# Nanobody substitutions against crayfish molt-inhibiting hormone

The starting design was a 116-residue nanobody (VHH) set against a helical surface of molt-inhibiting hormone from the crayfish Procambarus clarkii.

Target sequence: RYVFEECPGVMGNRAVHGKVTRVCEDCYNVFRDTDVLAGCRKGCFSSEMFKLCLLAMERVEEFPDFKRWIGILNA

Starting design: QLQLVESGGGLVQAGGSMRLSCAASGSIDDYIMGWHRQAPGKQRELVAAILGGLTAYDDSVKGRFTISRDNTKNTVYLQMNSLKVEDTAVYYCARLEDFEYADYYWGQGTQVTVSS

Computed backbone of the complex, before any changes:
């Protein structure tokens, strides 16, 4: 399977990958727009759409943790 | 430097409507633009944000406020309906750079006062 959402650092970090995936799934439920889901996952979750998702879900305070996790997954 | 200038604030009775405008001196494309507000004695809080055609709102304003933008005019709007006394605040337009670094470009704000 060769999808760009597949993150180079996922081995040994599947719990972290699950956390960021859940954000995008929950965001889809907020916007109900499939382009939101694709945009949220783009670049292994390193997207402006991911930030908008956290804003929409009132989870902005969690972004430092997510930024670190996304960095691990993109390693 | 990006300049953001808010206008449209004033005094309005509860239940009324008001439209705020934010004129940007530069491009707002591809940025998250937002409206924030600061009530007396409270911290500034996000009210609404927009990225492309997608919008997000604080729960307290959902169904009453609508954020929109006109990229050809580099302008962001906030339509406020069914206004409540609790909406009284200084409203600020912002362009988000980075949450963690608190890098926002801010306007100078426009006062909205809702009387009962």
């Amino acid at each position: 399977r060769y999808v760009f959402e597949e993150c180079p650092g996922v081995m040994g970090n599947r719990a972290v990958h699950g956390k960021v995936t859940r954000v995008c799934e929950d965001c889809y439920n907020v916007f109900r727009d499939t382009d939101v889901l694709a945009g949220c996952r783009k670049g292994c979750f390193s997207s402006e759409m991911f930030k908008l998702c956290l804003l929409a879900m009132e989870r902005v305070e969690e972004f430092p943790d997510f930024k670190r996790w996304i960095g691990i997954l993109n390693a | 430097q990006l300049q953001l200038v808010e206008s449209g604030g004033g005094l309005v009775q509860a239940g009324g409507s008001m439209r705020l405008s934010c004129a940007a001196s530069g491009s707002i494309d591809d940025y998250i633009m937002g409206w924030h507000r600061q009530a007396p004695g409270k911290q500034r809080e996000l009210v609404a944000a927009i990225l492309g055609g997608l919008t997000a709102y604080d729960d307290s304003v959902k169904g009453r406020f609508t954020i929109s933008r006109d990229n050809t005019k580099n302008t962001v709007y906030l339509q406020m309906n069914s206004l409540k006394v609790e909406d009284t605040a200084v409203y600020y337009c912002a362009r988000l750079e980075d949450f963690e670094y608190a890098d926002y470009y801010w306007g100078q704000g426009t006062q909205v006062t809702v009387s009962s």

All structures and effects on binding here are a prediction model's presumably reasonable guesses, not measurements. Residues are numbered sequentially along each chain, not by an antibody scheme.

The modelled interface was mostly hydrophobic. In the binder's CDR1 loop, Ile32 lay against target Lys51, Leu52 and Leu55. In CDR2, Leu51 met target Glu48, Met49 and Leu52, while Leu54 reached target Phe31, Val36, Met49 and Leu52. In CDR3, Phe99 rested on target Lys51, Leu55, Val60 and Phe63, flanked by Asp98 and Glu100, both salt-bridged to target Lys67. Binder Leu46 and Ala56 touched target Leu55 and Ala56, respectively, and binder Asp58 and Asp59 sat near the like charge of target Glu58.

## Trial 1: leucine 54 to valine

Changing binder leucine 54 to valine left predicted binding about the same. The shorter side chain reached the same partners, and new contacts appeared between binder Ile32 and target Glu48 and between binder Glu100 and target Pro64. These brought no clear benefit, so the starting design remained the running best.

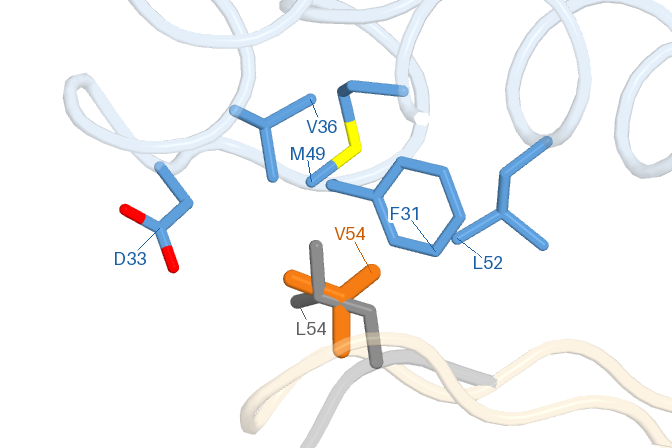
Leucine 54 to valine, with the old side chain gray, the new one orange, and target Phe31, Asp33, Val36, Met49 and Leu52 blue. The close-ups each come from a single predicted structure, whose polar contacts are dashed; the text counts only contacts that most of the models share.

## Trial 2: phenylalanine 99 to valine

With phenylalanine 99 changed to valine, the binder was predicted to bind more weakly. The ring had covered the patch around target Leu55 and Phe63, whereas the variant could not be placed reliably. Valine may have been a poor shape for that patch.

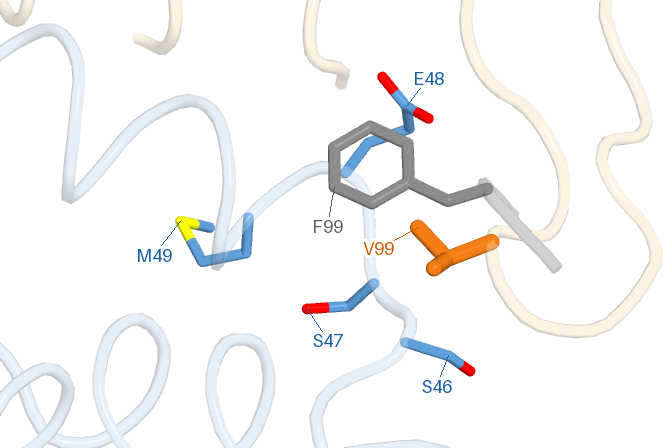
Phenylalanine 99 to valine, with the old binder overlaid on the new pose near target Ser46, Ser47, Glu48 and Met49.

## Trial 3: phenylalanine 99 to serine

The substitution of phenylalanine 99 to serine made little difference to predicted binding and was not kept. Small, polar serine could hardly reproduce the ring's packing, and the variant had no dependable pose. The contacts did not explain why it fared better than valine.

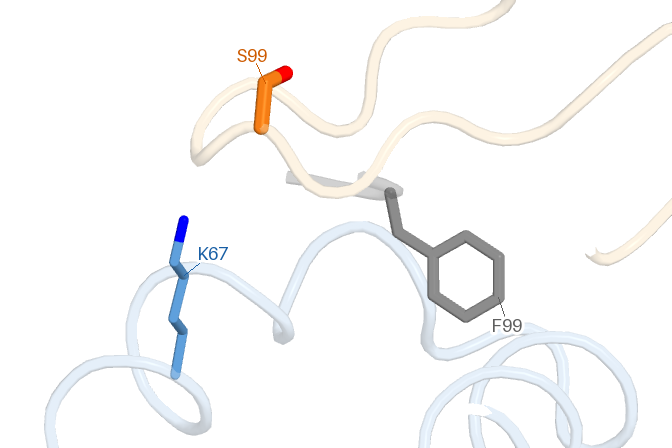
Phenylalanine 99 to serine, with the old binder overlaid on the new pose near target Lys67.

## Trial 4: leucine 51 to tyrosine

The modelled interaction held about steady on changing binder leucine 51 to tyrosine. The ring kept leucine's partners, target Glu48, Met49 and Leu52, while binder Glu100 gained packing against target Phe63, Pro64 and Lys67. The site apparently had room for a larger side chain, but the running best was unchanged.

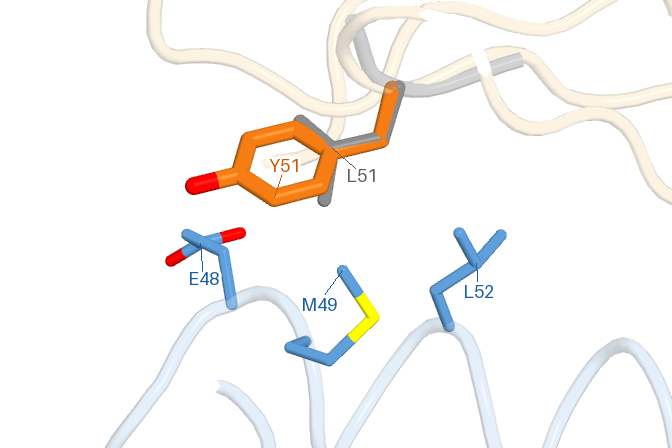
Leucine 51 to tyrosine beside target Glu48, Met49 and Leu52.

## Trial 5: leucine 51 to arginine

Changing leucine 51 to arginine weakened the modelled interaction. Although target Glu48 offered an opposite charge nearby, no trustworthy pose emerged. A charged group may have been a poor replacement for leucine against target Met49 and Leu52.

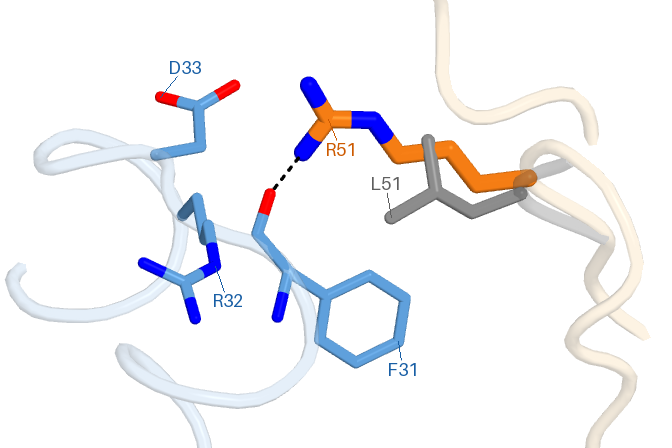
Leucine 51 to arginine, with the old binder overlaid on the new pose near target Phe31, Arg32 and Asp33.

## Trial 6: leucine 51 to glycine

The leucine 51 to glycine variant was predicted to bind more weakly. Its placement was uncertain, but glycine has no side chain to cover target Met49 and Leu52, and it may also have loosened the loop.

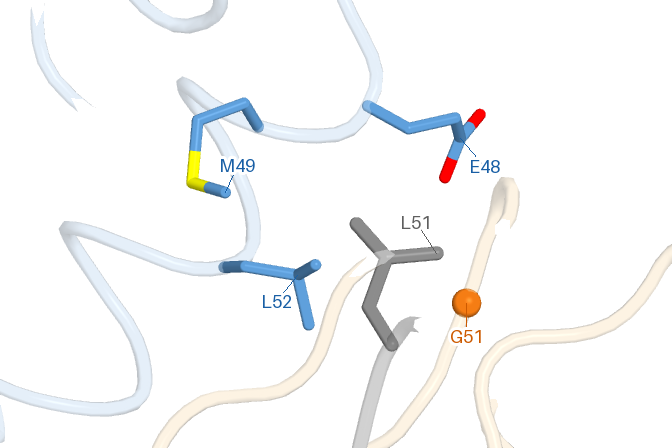
Leucine 51 to glycine beside target Glu48, Met49 and Leu52.

## Trial 7: glutamate 100 to phenylalanine

The modelled interaction got weaker when binder glutamate 100 was changed to phenylalanine. An uncharged ring could not keep the salt bridge to target Lys67, a plausible cause, although the new pose was too uncertain to interpret.

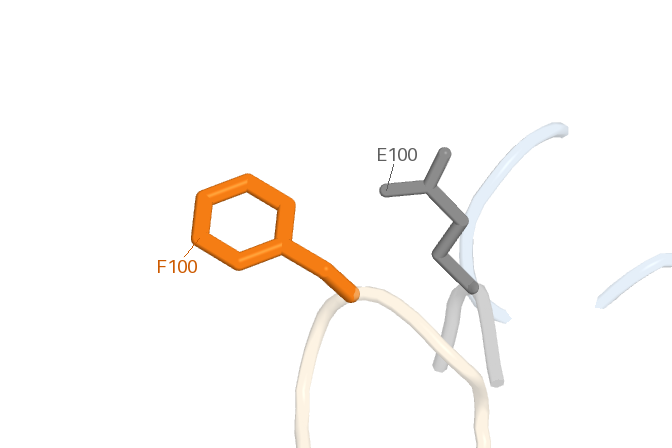
Glutamate 100 to phenylalanine, with the old binder overlaid on the new pose and no target residue near enough to draw.

## Trial 8: leucine 51 to isoleucine

Changing leucine 51 to isoleucine probably weakened the modelled interaction. Leucine's packing against target Glu48, Met49 and Leu52 gave way to an unreliable pose. The two side chains are similarly hydrophobic, so any penalty may have come from isoleucine's branching nearer the backbone.

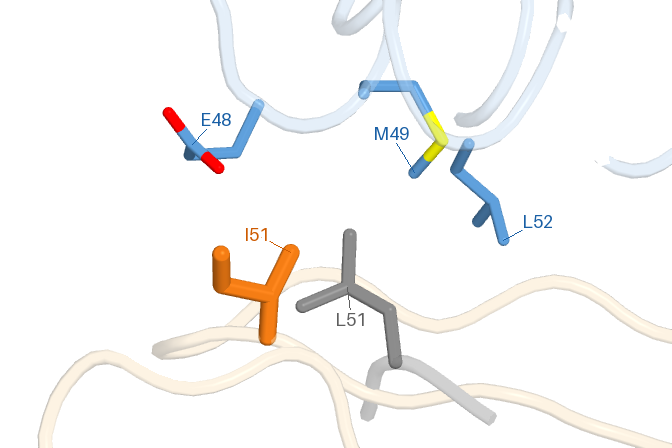
Leucine 51 to isoleucine beside target Glu48, Met49 and Leu52.

## Trial 9: phenylalanine 99 to leucine

With phenylalanine 99 changed to leucine, the design was predicted to bind far more tightly and became the running best. Leucine kept the ring's partners, target Lys51, Leu55, Val60 and Phe63, and binder Glu100 gained packing against target Phe63 and Pro64. Leucine reaches farther than valine or serine but is less bulky than phenylalanine, so it may have filled the patch while letting its neighbour settle closer.

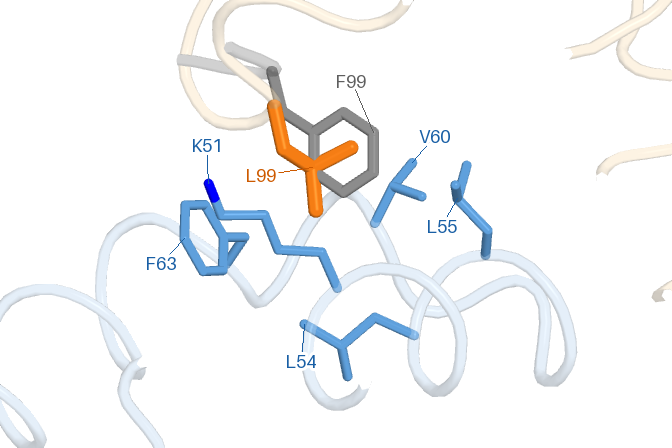
Phenylalanine 99 to leucine among target Lys51, Leu54, Leu55, Val60 and Phe63.

## Trial 10: glutamate 100 to valine

In the design now carrying Leu99, changing glutamate 100 to valine made the modelled interaction much weaker. Valine still touched target Phe63 and Pro64, but the salt bridge to target Lys67 vanished, and binder Leu99 lost target Lys51 and Leu55. Binder Leu54 gained target Phe31, which did not compensate. The charge pair may have helped hold CDR3 in place.

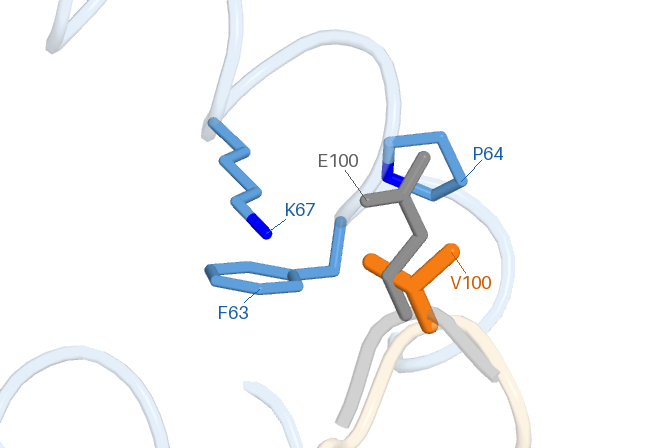
Glutamate 100 to valine beside target Phe63, Pro64 and Lys67.

## Trial 11: isoleucine 32 to lysine

The isoleucine 32 to lysine variant was predicted to bind far more weakly. Isoleucine had lain against target Lys51, Leu52 and Leu55, and the variant found no convincing placement. A positive charge probably suited neither those leucines nor the target's lysine.

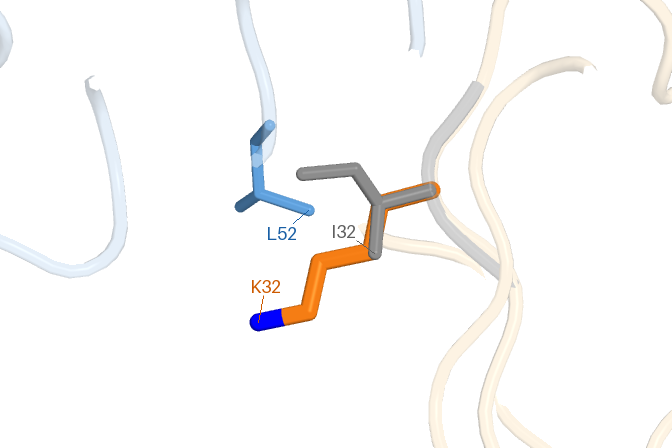
Isoleucine 32 to lysine, with the old binder overlaid on the new pose near target Leu52.

## Trial 12: leucine 99 to glutamine

Changing leucine 99 to glutamine greatly weakened the modelled interaction. No reliable contacts could be read from the new pose. A polar amide was presumably a poor substitute for leucine against target Leu55, Val60 and Phe63.

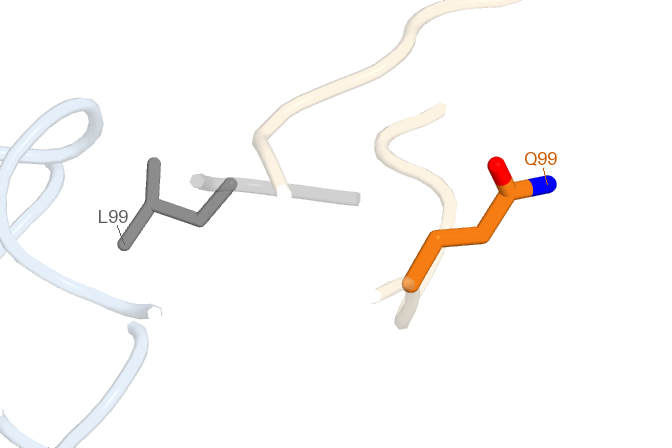
Leucine 99 to glutamine, with the old binder overlaid on the new pose and no target residue near enough to draw.

## Trial 13: leucine 54 to valine

With Leu99 present, changing binder leucine 54 to valine strengthened the modelled interaction, and the substitution joined the running best. In this background leucine had touched only target Val36 and Met49, whereas valine also reached target Phe31 and Leu52. In trial 1, leucine already had all these partners, which may be why the same substitution was neutral there.

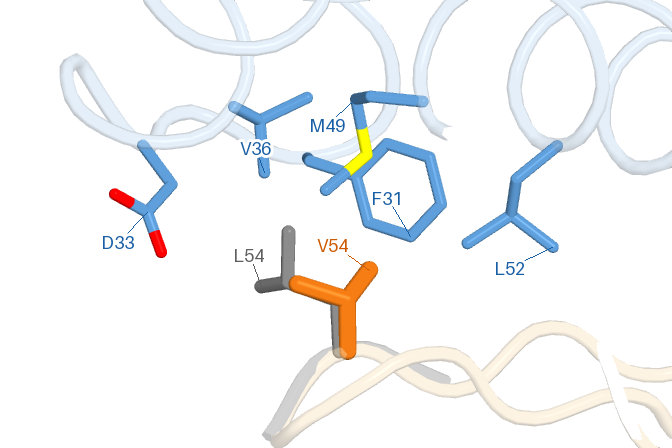
Leucine 54 to valine among target Phe31, Asp33, Val36, Met49 and Leu52.

## Trial 14: glutamate 100 to phenylalanine

When glutamate 100 was changed to phenylalanine alongside Val54 and Leu99, the binder was predicted to bind much more weakly. Glutamate had both lain against target Phe63 and Pro64 and paired with target Lys67, while the variant's position was uncertain. As in trials 7 and 10, a hydrophobic side chain seemed unable to replace the charge.

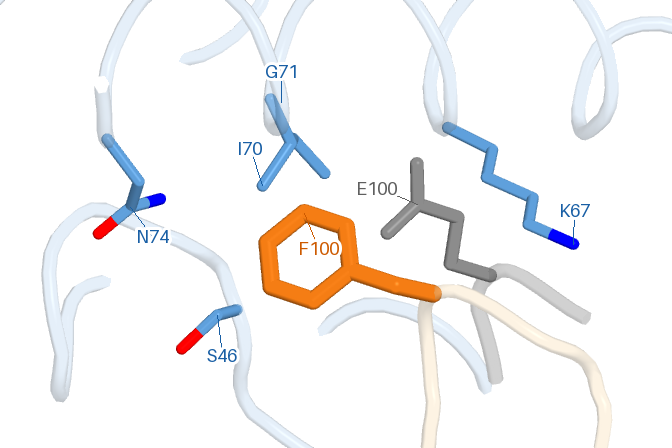
Glutamate 100 to phenylalanine, with the old binder overlaid on the new pose near target Ser46, Lys67, Ile70, Gly71 and Asn74.

## Trial 15: alanine 49 to methionine

The modelled interaction got stronger on changing binder alanine 49 to methionine, giving a new running best. Alanine had only grazed target Leu52, whereas methionine lay against target Leu52, Leu55 and Ala56, probably filling unused space with its long, flexible side chain. Binder Ala56 also shifted from target Ala56 to target Phe31, and binder Asp59 was no longer near target Glu58, which may have eased repulsion.

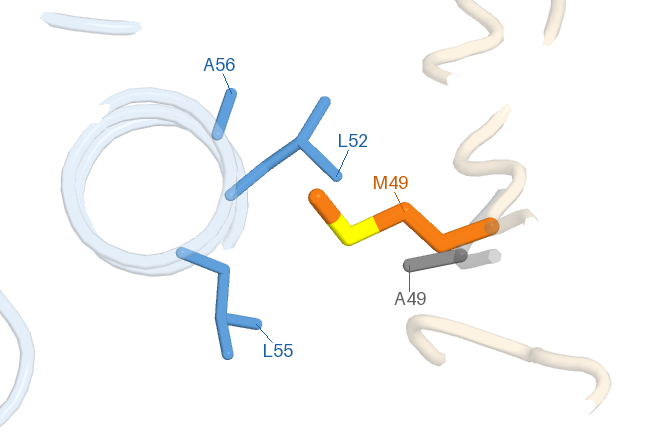
Alanine 49 to methionine beside target Leu52, Leu55 and Ala56.

## Trial 16: valine 54 to leucine

Returning valine 54 to leucine in the binder carrying Met49 and Leu99 made the modelled interaction far weaker. Both side chains touched target Phe31, Val36, Met49 and Leu52, so the contacts did not explain the loss.

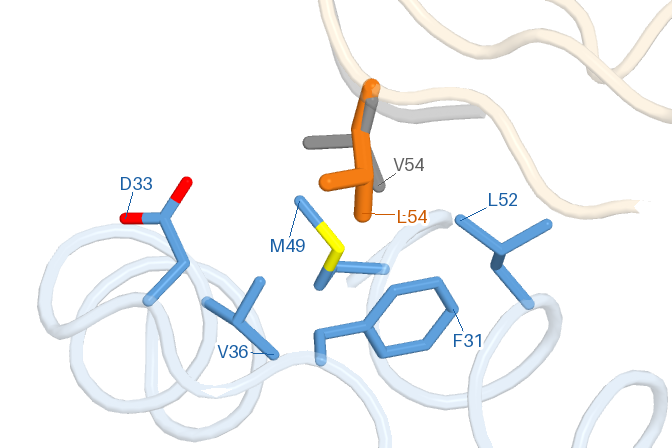
Valine 54 to leucine among target Phe31, Asp33, Val36, Met49 and Leu52.

## Trial 17: leucine 51 to glycine

Changing leucine 51 to glycine gave a design predicted to bind far more weakly than the running best. It removed the side chain that had covered target Glu48, Met49 and Leu52, and left no dependable pose. As in trial 6, lost packing was a likely cause.

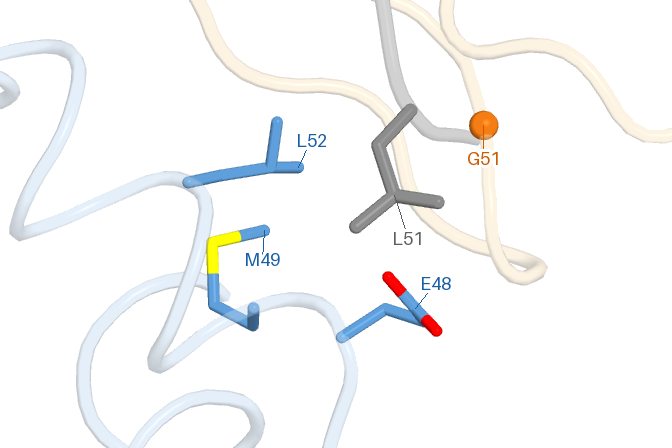
Leucine 51 to glycine beside target Glu48, Met49 and Leu52.

## The final design and what this target wants

The overall best combined phenylalanine 99 to leucine, leucine 54 to valine and alanine 49 to methionine. It was predicted to bind far more tightly than the starting design, and its interface was modelled with confidence.

Final design: QLQLVESGGGLVQAGGSMRLSCAASGSIDDYIMGWHRQAPGKQRELVAMILGGVTAYDDSVKGRFTISRDNTKNTVYLQMNSLKVEDTAVYYCARLEDLEYADYYWGQGTQVTVSS

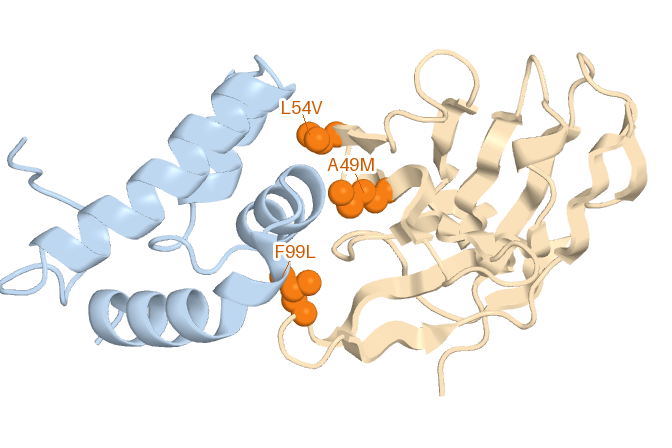
The final complex, with the target pale blue, the binder pale orange and the side chains that differ from the start as orange spheres.

The predictions favored well-fitted hydrophobic side chains around target Leu52 and Leu55. Binder Ile32 and Met49 covered both, and binder Leu99 extended the packing to target Val60 and Phe63. Binder position 51 accepted leucine or tyrosine, while position 54, facing target Phe31 and Val36, favored valine once Leu99 was present. Beside this hydrophobic surface, the predictions favored glutamate at binder position 100, paired with target Lys67.

They disfavored lysine at binder position 32, arginine, glycine and probably isoleucine at 51, valine or glutamine at 99, and hydrophobic replacements at 100. Hydrophobicity alone was therefore an incomplete guide: predicted binding also depended on each side chain's shape and on the substitutions already in place.